# Substitutions in a nanobody against a Xanthomonas oxidoreductase

The target was an SDR family NAD(P)-dependent oxidoreductase from Xanthomonas.

Target sequence, possibly a single domain: MSGMLAPEVLVLGGSGTVGQGVVQALLEAGSPVLAVARDRARLTALRDRHRDEPALDVLCGSVGTDAAAAALVAEIAQRPRPLAAVVAALGSPLRPGRLLER

Starting nanobody, numbered sequentially along the chain: QVQLVESGGGLVQPGGSLRLSCAASGSISSINIMGWYRQAPGKQRELVAHISRRGKAYYADSVKGRFTISRDNAKNTVYLQMNSLKPEDTAVYYCNEKNYDLSDTSPSGSLYKTSWGQGTQVTVSS

A model of the two together, with the target as the first chain:
Amino acid sequence: MSGMLAPEVLVLGGSGTVGQGVVQALLEAGSPVLAVARDRARLTALRDRHRDEPALDVLCGSVGTDAAAAALVAEIAQRPRPLAAVVAALGSPLRPGRLLER
Amino acid sequence: QVQLVESGGGLVQPGGSLRLSCAASGSISSINIMGWYRQAPGKQRELVAHISRRGKAYYADSVKGRFTISRDNAKNTVYLQMNSLKPEDTAVYYCNEKNYDLSDTSPSGSLYKTSWGQGTQVTVSS
């Protein structure tokens, strides 16, 4: 199995409070990480926090609608690295005026 | 905008060595990841190695112990020293970089710009 792509762990909500911890733990364990979030400023802060980490990648995206999720999947499929796993570190589904179907 | 020029590919016998170079020109940000990917005919492009500006490197398992990535930030150049080459290392090798712009606070647009070189052929054959 020499020459196989180094798989990465996808962390949805990777710039949130829980997600940042998950990202850090995975990187410390030697796992490449793709952190996805919709908030560019938080993703930039995450990238800067791990500025010496070549195994971290970041991508703006969302799974808030079927269309957004499909676009994210299509974008990830263009990457030259397979996914090993997906971790969801998204926010609470209970918000005022929006109890999402999620 | 970053442009990448690879060099150092060629034909070598099994067990031989080659050193690839990739010179980057243009604006290089404080967070910049450079690396090498390779693609053999009929296969997907795969990561070989990548390295941060401060020198932290990651390698594909298939090349650990045989390949060494390094960079010279004064020359904006990344190197791949390939030792103990095997026929399965035969591929087109592509230099890649990701340039993160931490000052851009726009709510839209890419977090980084990426560039690829045109590729350099490495052939390991008797």

Every structure and binding outcome described here was predicted by computation, and none was measured.

## 1. Ile33→Lys, Tyr58→Met, Asp104→Glu

Combining Ile33→Lys, Tyr58→Met and Asp104→Glu decreased predicted affinity sharply, so the starting design remained the incumbent. Ile33 had packed against target Pro54, Tyr58 against target Ala55, and Asp104 had formed a salt bridge with target Arg40. The mutant could not be placed reliably, leaving the cause unresolved.

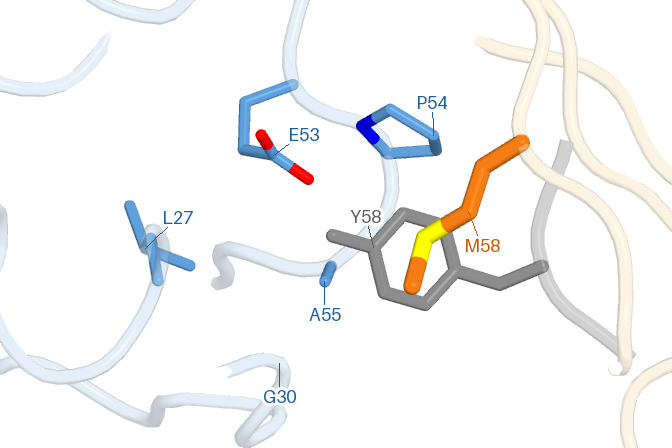
Tyr58→Met near target Glu53, Pro54 and Ala55, with the old side chain gray, the new one orange and target residues blue. Each close-up shows one of several predicted models, with close polar atoms joined by dashes; some don't hold up in repeat predictions, and the text doesn't count them.

## 2. Ile51→Lys, Lys98→Arg

The mutant carrying Ile51→Lys and Lys98→Arg underperformed the incumbent in silico. Ile51 had only grazed target Pro54, whereas Lys98 had paired with target Asp57, close to the like charge of target Arg79. No dependable pose emerged to show what either replacement did.

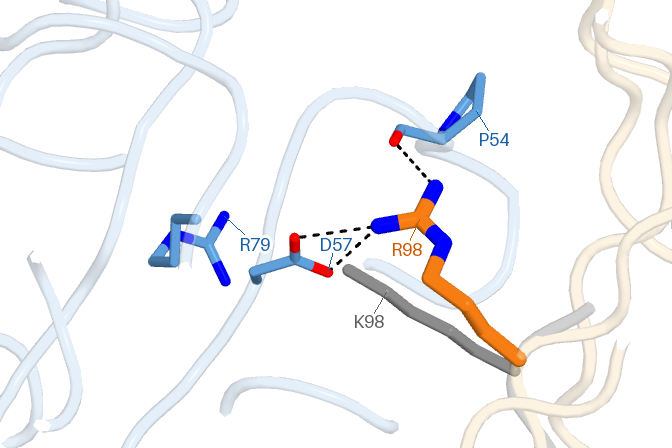
Lys98→Arg beside target Pro54, Asp57 and Arg79.

## 3. Ile31→Arg, Ile33→Val, Lys98→Gly

Together, Ile31→Arg, Ile33→Val and Lys98→Gly gave a large predicted loss. Ile31 had rested on target Arg47, Asp48 and Arg51, where another arginine might be repelled, and glycine could not preserve the salt bridge to target Asp57. With the pose uncertain, both explanations were conjecture.

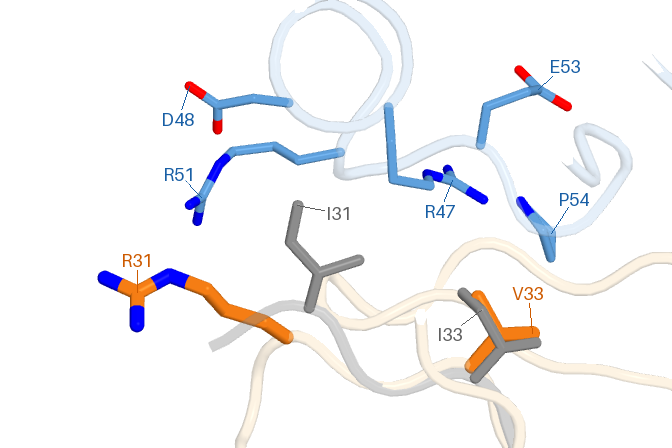
Ile31→Arg and Ile33→Val overlaid on the earlier pose, with target Arg47, Asp48, Arg51 and Pro54.

## 4. Ser30→Asp, Gly109→Met

With Ser30→Asp and Gly109→Met, predicted affinity increased, and both were carried forward. Gly109 had merely brushed target Arg40. Met109, in CDR3, made a main-chain hydrogen bond with target Cys60 and lay against Ala71, Leu72 and Glu75 on a target helix.

Position 30 lost its hydrogen bond to target Arg51, and Asp104 its salt bridge to target Arg40, although Ser108 gained a backbone bond to that arginine. The new hydrophobic packing seemed the likeliest benefit, but this mutant did not separate the substitutions.

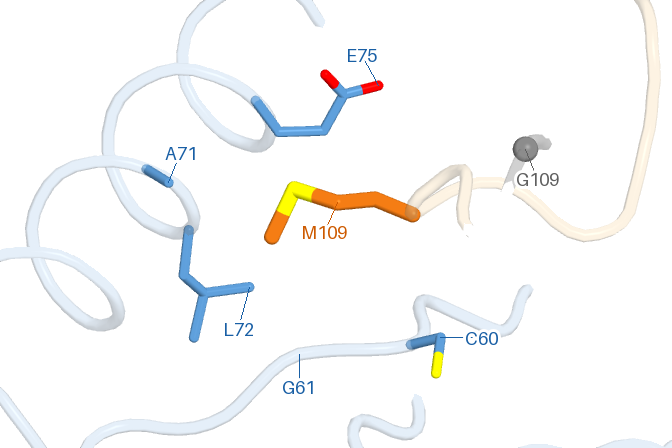
Gly109→Met with target Cys60, Ala71, Leu72 and Glu75, the old binder overlaid on the new pose.

## 5. Tyr58→Arg

Tyr58→Arg was superior by the score and joined the incumbent. The CDR2 tyrosine had been leaning on target Pro32. Arginine instead formed a salt bridge with target Glu53, hydrogen-bonded to the backbone of target Leu27 and lay against target Pro54. A long, positive side chain probably suited this acidic spot, offsetting hydrogen bonds lost by the binder's His50 and Tyr100.

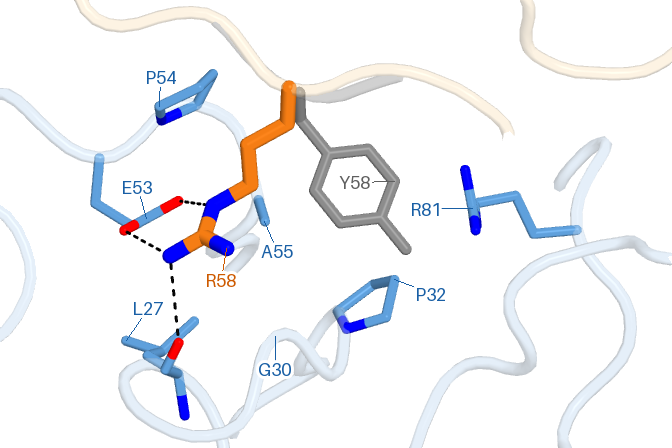
Tyr58→Arg among target Leu27, Pro32, Glu53 and Pro54.

## 6. His50→Tyr, Asp104→Tyr, Tyr112→Gln

His50→Tyr, Asp104→Tyr and Tyr112→Gln together lowered predicted affinity. Position 50 traded packing on target Ala55 for a hydrogen bond to target Glu53, and Tyr104 settled against target Arg40 and Ala41. Position 112 switched its hydrogen bond from target Arg79 to the backbone of target Val58. The binder also shifted, shedding framework contacts with target Leu5, Pro80 and Arg81, which may have outweighed the additions.

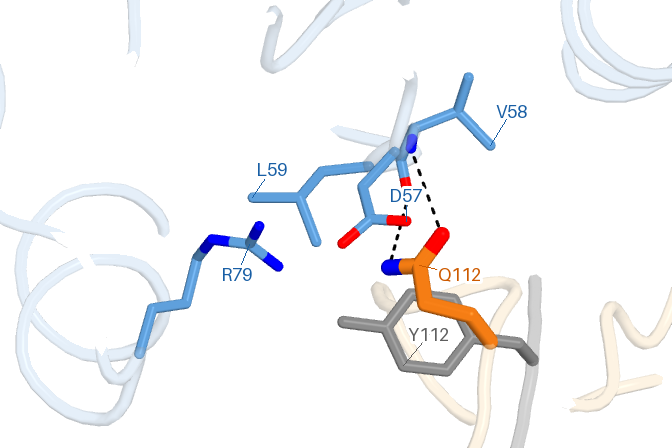
Tyr112→Gln beside target Asp57, Val58 and Arg79.

## 7. Tyr112→Asn

On its own, Tyr112→Asn was inferior to the incumbent by the score. Like glutamine, asparagine stayed against target Asp57 and exchanged the bond to target Arg79 for one to the backbone of target Val58. The pose moved and the same framework contacts disappeared. A new main-chain bond between binder Arg45 and target Met4 apparently did not compensate.

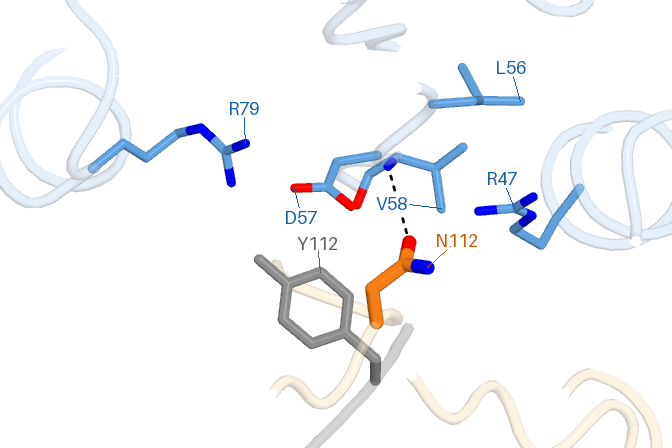
Tyr112→Asn with target Asp57, Val58 and Arg79.

## 8. Ile31→Arg, Ser106→Tyr

Pairing Ile31→Arg with Ser106→Tyr produced a large predicted loss. Arg31 gained a salt bridge to target Asp48 but gave up isoleucine's packing on target Arg47 and Arg51. Tyr106 lost serine's backbone hydrogen bond to target Arg40, and the binder shifted. Either substitution could have been responsible.

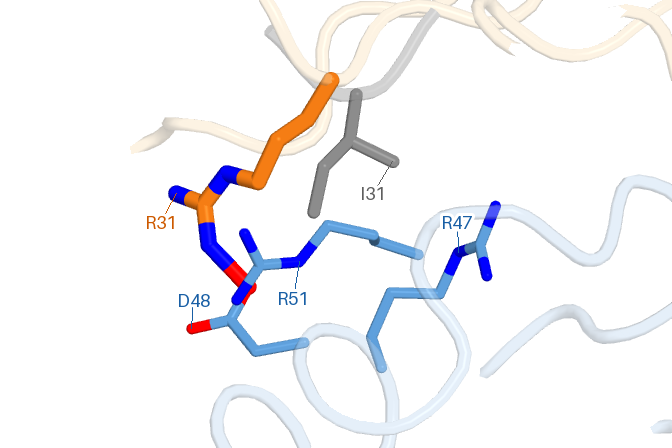
Ile31→Arg near target Arg47, Asp48 and Arg51.

## 9. Arg54→Glu

Arg54→Glu left predicted affinity essentially unchanged, and the incumbent stood. This CDR2 arginine had scarcely reached target Asp52, while glutamate packed there and formed a salt bridge with target Arg51. The charge pairing may have been cancelled by losses elsewhere, including the hydrogen bond from binder Ser52 to target Asp52.

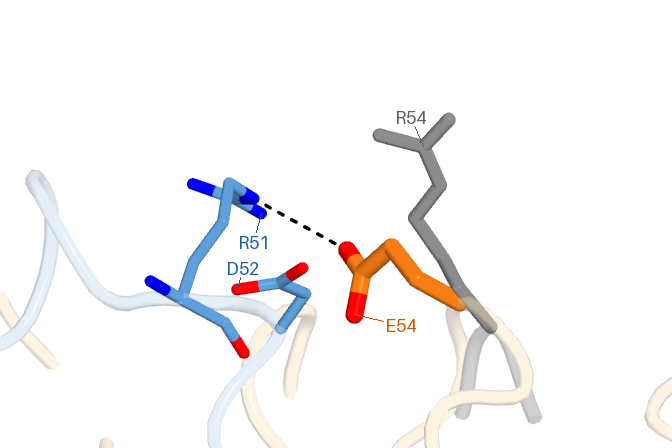
Arg54→Glu beside target Arg51 and Asp52.

## 10. Asp104→Ser

Asp104→Ser came out about level with the incumbent in silico and was not kept. The aspartate by then only skimmed target Arg40, and serine made no persistent contact, suggesting that this CDR3 side chain contributed little.

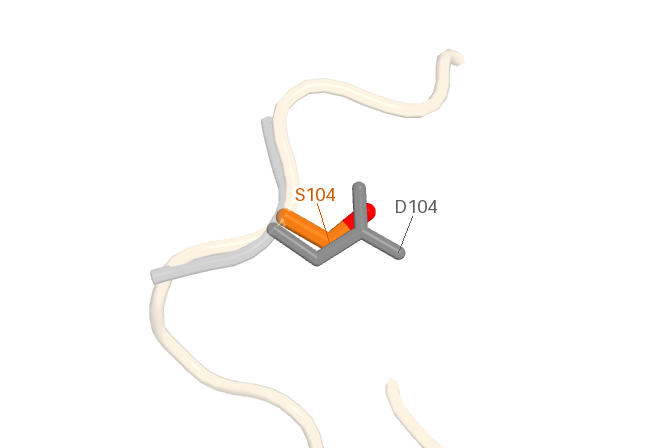
Asp104→Ser, with no target residue near enough to draw.

## 11. Arg54→Glu, Ser110→Asn, Tyr112→Asn

The combination of Arg54→Glu, Ser110→Asn and Tyr112→Asn outperformed the incumbent in silico and replaced it. Glu54 again paired with target Arg51, and Asn112 bonded to the backbone of target Val58. Asn110 packed against target Leu59, which serine had hardly touched. The pose shifted, sacrificing some framework contacts while CDR1 gained others with target Asp48, Arg51 and Asp52.

Alone, Glu54 had been neutral and Asn112 unfavorable. The gain therefore pointed to Asn110 or to cooperation among the substitutions, since Asn110 was never tried singly.

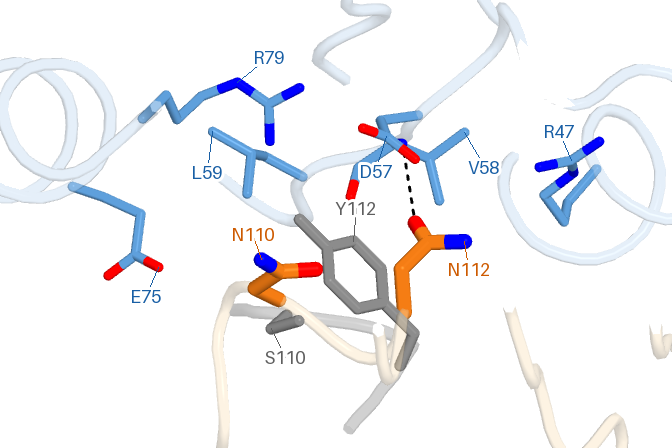
Tyr112→Asn and Ser110→Asn along target Asp57, Val58 and Leu59.

## 12. Asp30→Asn

Predicted affinity decreased with Asp30→Asn. Both residues made the same backbone hydrogen bond to target Arg51, so the contacts did not explain the difference. Aspartate's charge may have offered a longer-range attraction to that arginine.

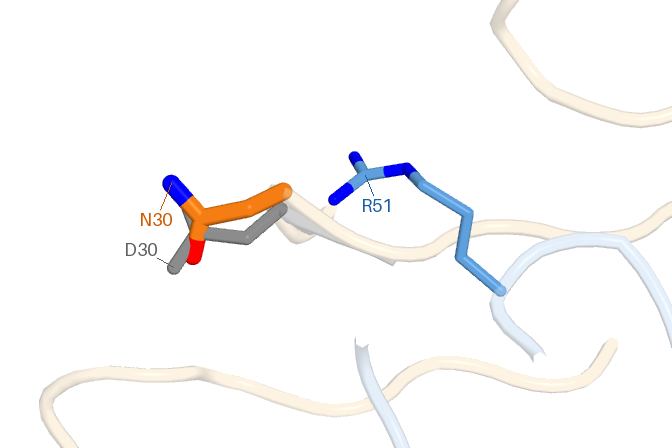
Asp30→Asn next to target Arg51.

## 13. Met109→Gly, Asn112→Tyr

The mutant with Met109→Gly and Asn112→Tyr was far inferior by the score. Glycine retained the main-chain bond to target Cys60 but had no side chain to cover target Ala71, Leu72 and Glu75. Tyr112 bonded to target Arg79 instead of Val58, and the pose shifted. Lost helix packing was a plausible cause, though entangled with the change at 112.

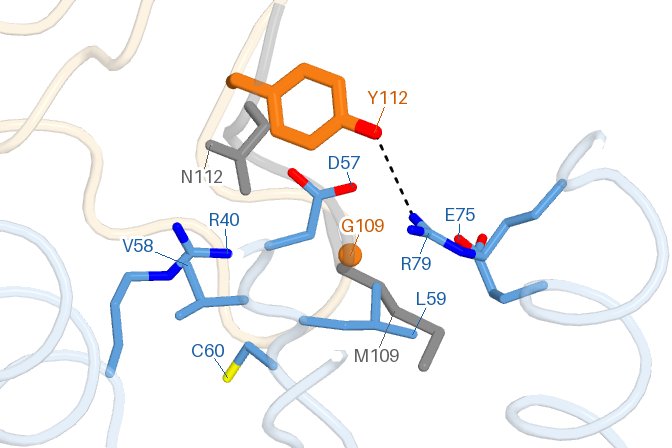
Met109→Gly and Asn112→Tyr with target Val58, Cys60, Glu75 and Arg79.

## 14. Ile31→Thr, Arg58→Asn, Asn110→Phe

Introducing Ile31→Thr, Arg58→Asn and Asn110→Phe decreased predicted affinity steeply. No trustworthy pose was obtained. Threonine offered less hydrophobic surface to target Arg47 and Arg51, asparagine lacked the charge to pair with target Glu53, and phenylalanine might have been too bulky near target Leu59, but none could be singled out.

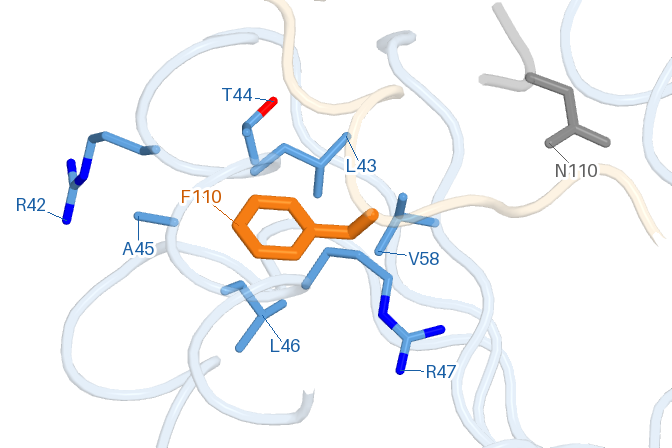
Asn110→Phe overlaid on the earlier pose, with target Leu43, Thr44, Arg47 and Val58.

## 15. Met109→Gly, Asn110→Ser, Asn112→Tyr

With Met109→Gly, Asn110→Ser and Asn112→Tyr, the binder underperformed by a wide margin in silico. The helix packing and the bond to target Val58 vanished again, and Ser110 made only glancing contact with target Leu59. This sequence differed from mutant 9 solely in lacking Met109, and that mutant had matched the previous incumbent, which supported a role for the methionine side chain.

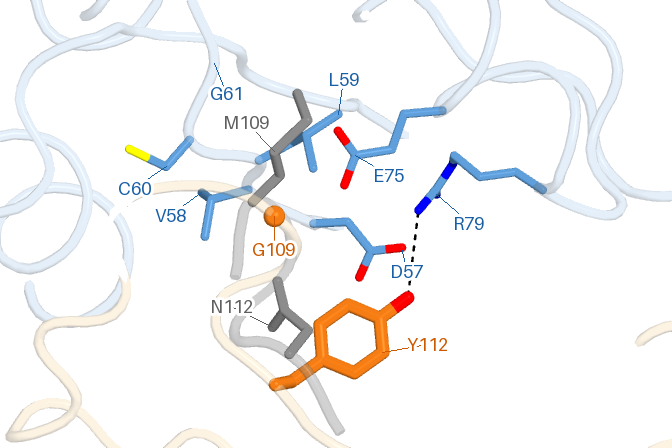
Met109→Gly and Asn112→Tyr near target Asp57, Leu59, Cys60 and Arg79.

## 16. Tyr100→Leu, Ser106→Gly, Asn112→Gly

Tyr100→Leu, Ser106→Gly and Asn112→Gly brought a large predicted loss. Tyr100 had hydrogen-bonded to target Thr44 and packed against target Thr44, Arg47 and Val58, of which leucine kept only Arg47. Gly106 preserved the backbone bond to target Arg40, but Gly112 largely let go of target Asp57 and Val58, and Met109 slipped off target Leu72. Reduced packing and a more flexible CDR3 may both have contributed.

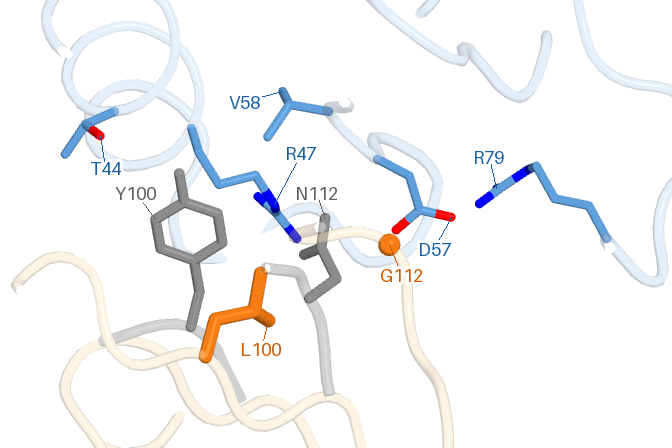
Tyr100→Leu and Asn112→Gly with target Thr44, Arg47, Asp57 and Val58.

## The final design and what the predictions favored

Mutant 11 was best overall, with predicted affinity far above the start and a confidently modelled interface. It carried Ser30→Asp, Arg54→Glu, Tyr58→Arg, Gly109→Met, Ser110→Asn and Tyr112→Asn.

Final sequence: QVQLVESGGGLVQPGGSLRLSCAASGSISDINIMGWYRQAPGKQRELVAHISREGKARYADSVKGRFTISRDNAKNTVYLQMNSLKPEDTAVYYCNEKNYDLSDTSPSMNLNKTSWGQGTQVTVSS

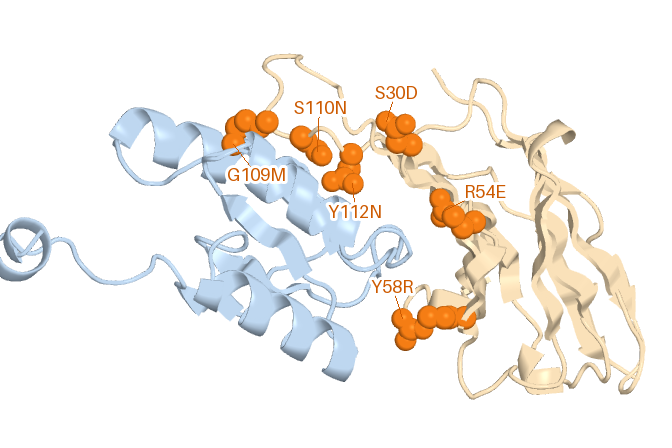
The final complex, with the target pale blue, the binder pale orange and side chains that differ from the start as orange spheres.

The predictions favored a CDR3 that engaged the target's Asp57 to Cys60 strand and placed a hydrophobic methionine at 109 against the helix bearing Leu72. Asparagines at 110 and 112 suited that strand in combination with Glu54, while the binder's aromatic Tyr100 spanned target Thr44, Arg47 and Val58.

In CDR1 and CDR2, they favored complementary charge: arginine at 58 for target Glu53, and aspartate at 30 near target Arg51. Isoleucines at 31 and 33 supplied packing alongside.

The predictions argued against removing the Met109 side chain, neutralizing Asp30 or introducing Asn112 alone. Replacing Ile31, Lys98 or Tyr100 also accompanied predicted losses, though always with other substitutions. An added salt bridge or hydrogen bond was no assurance of a predicted gain when existing contacts were lost with it.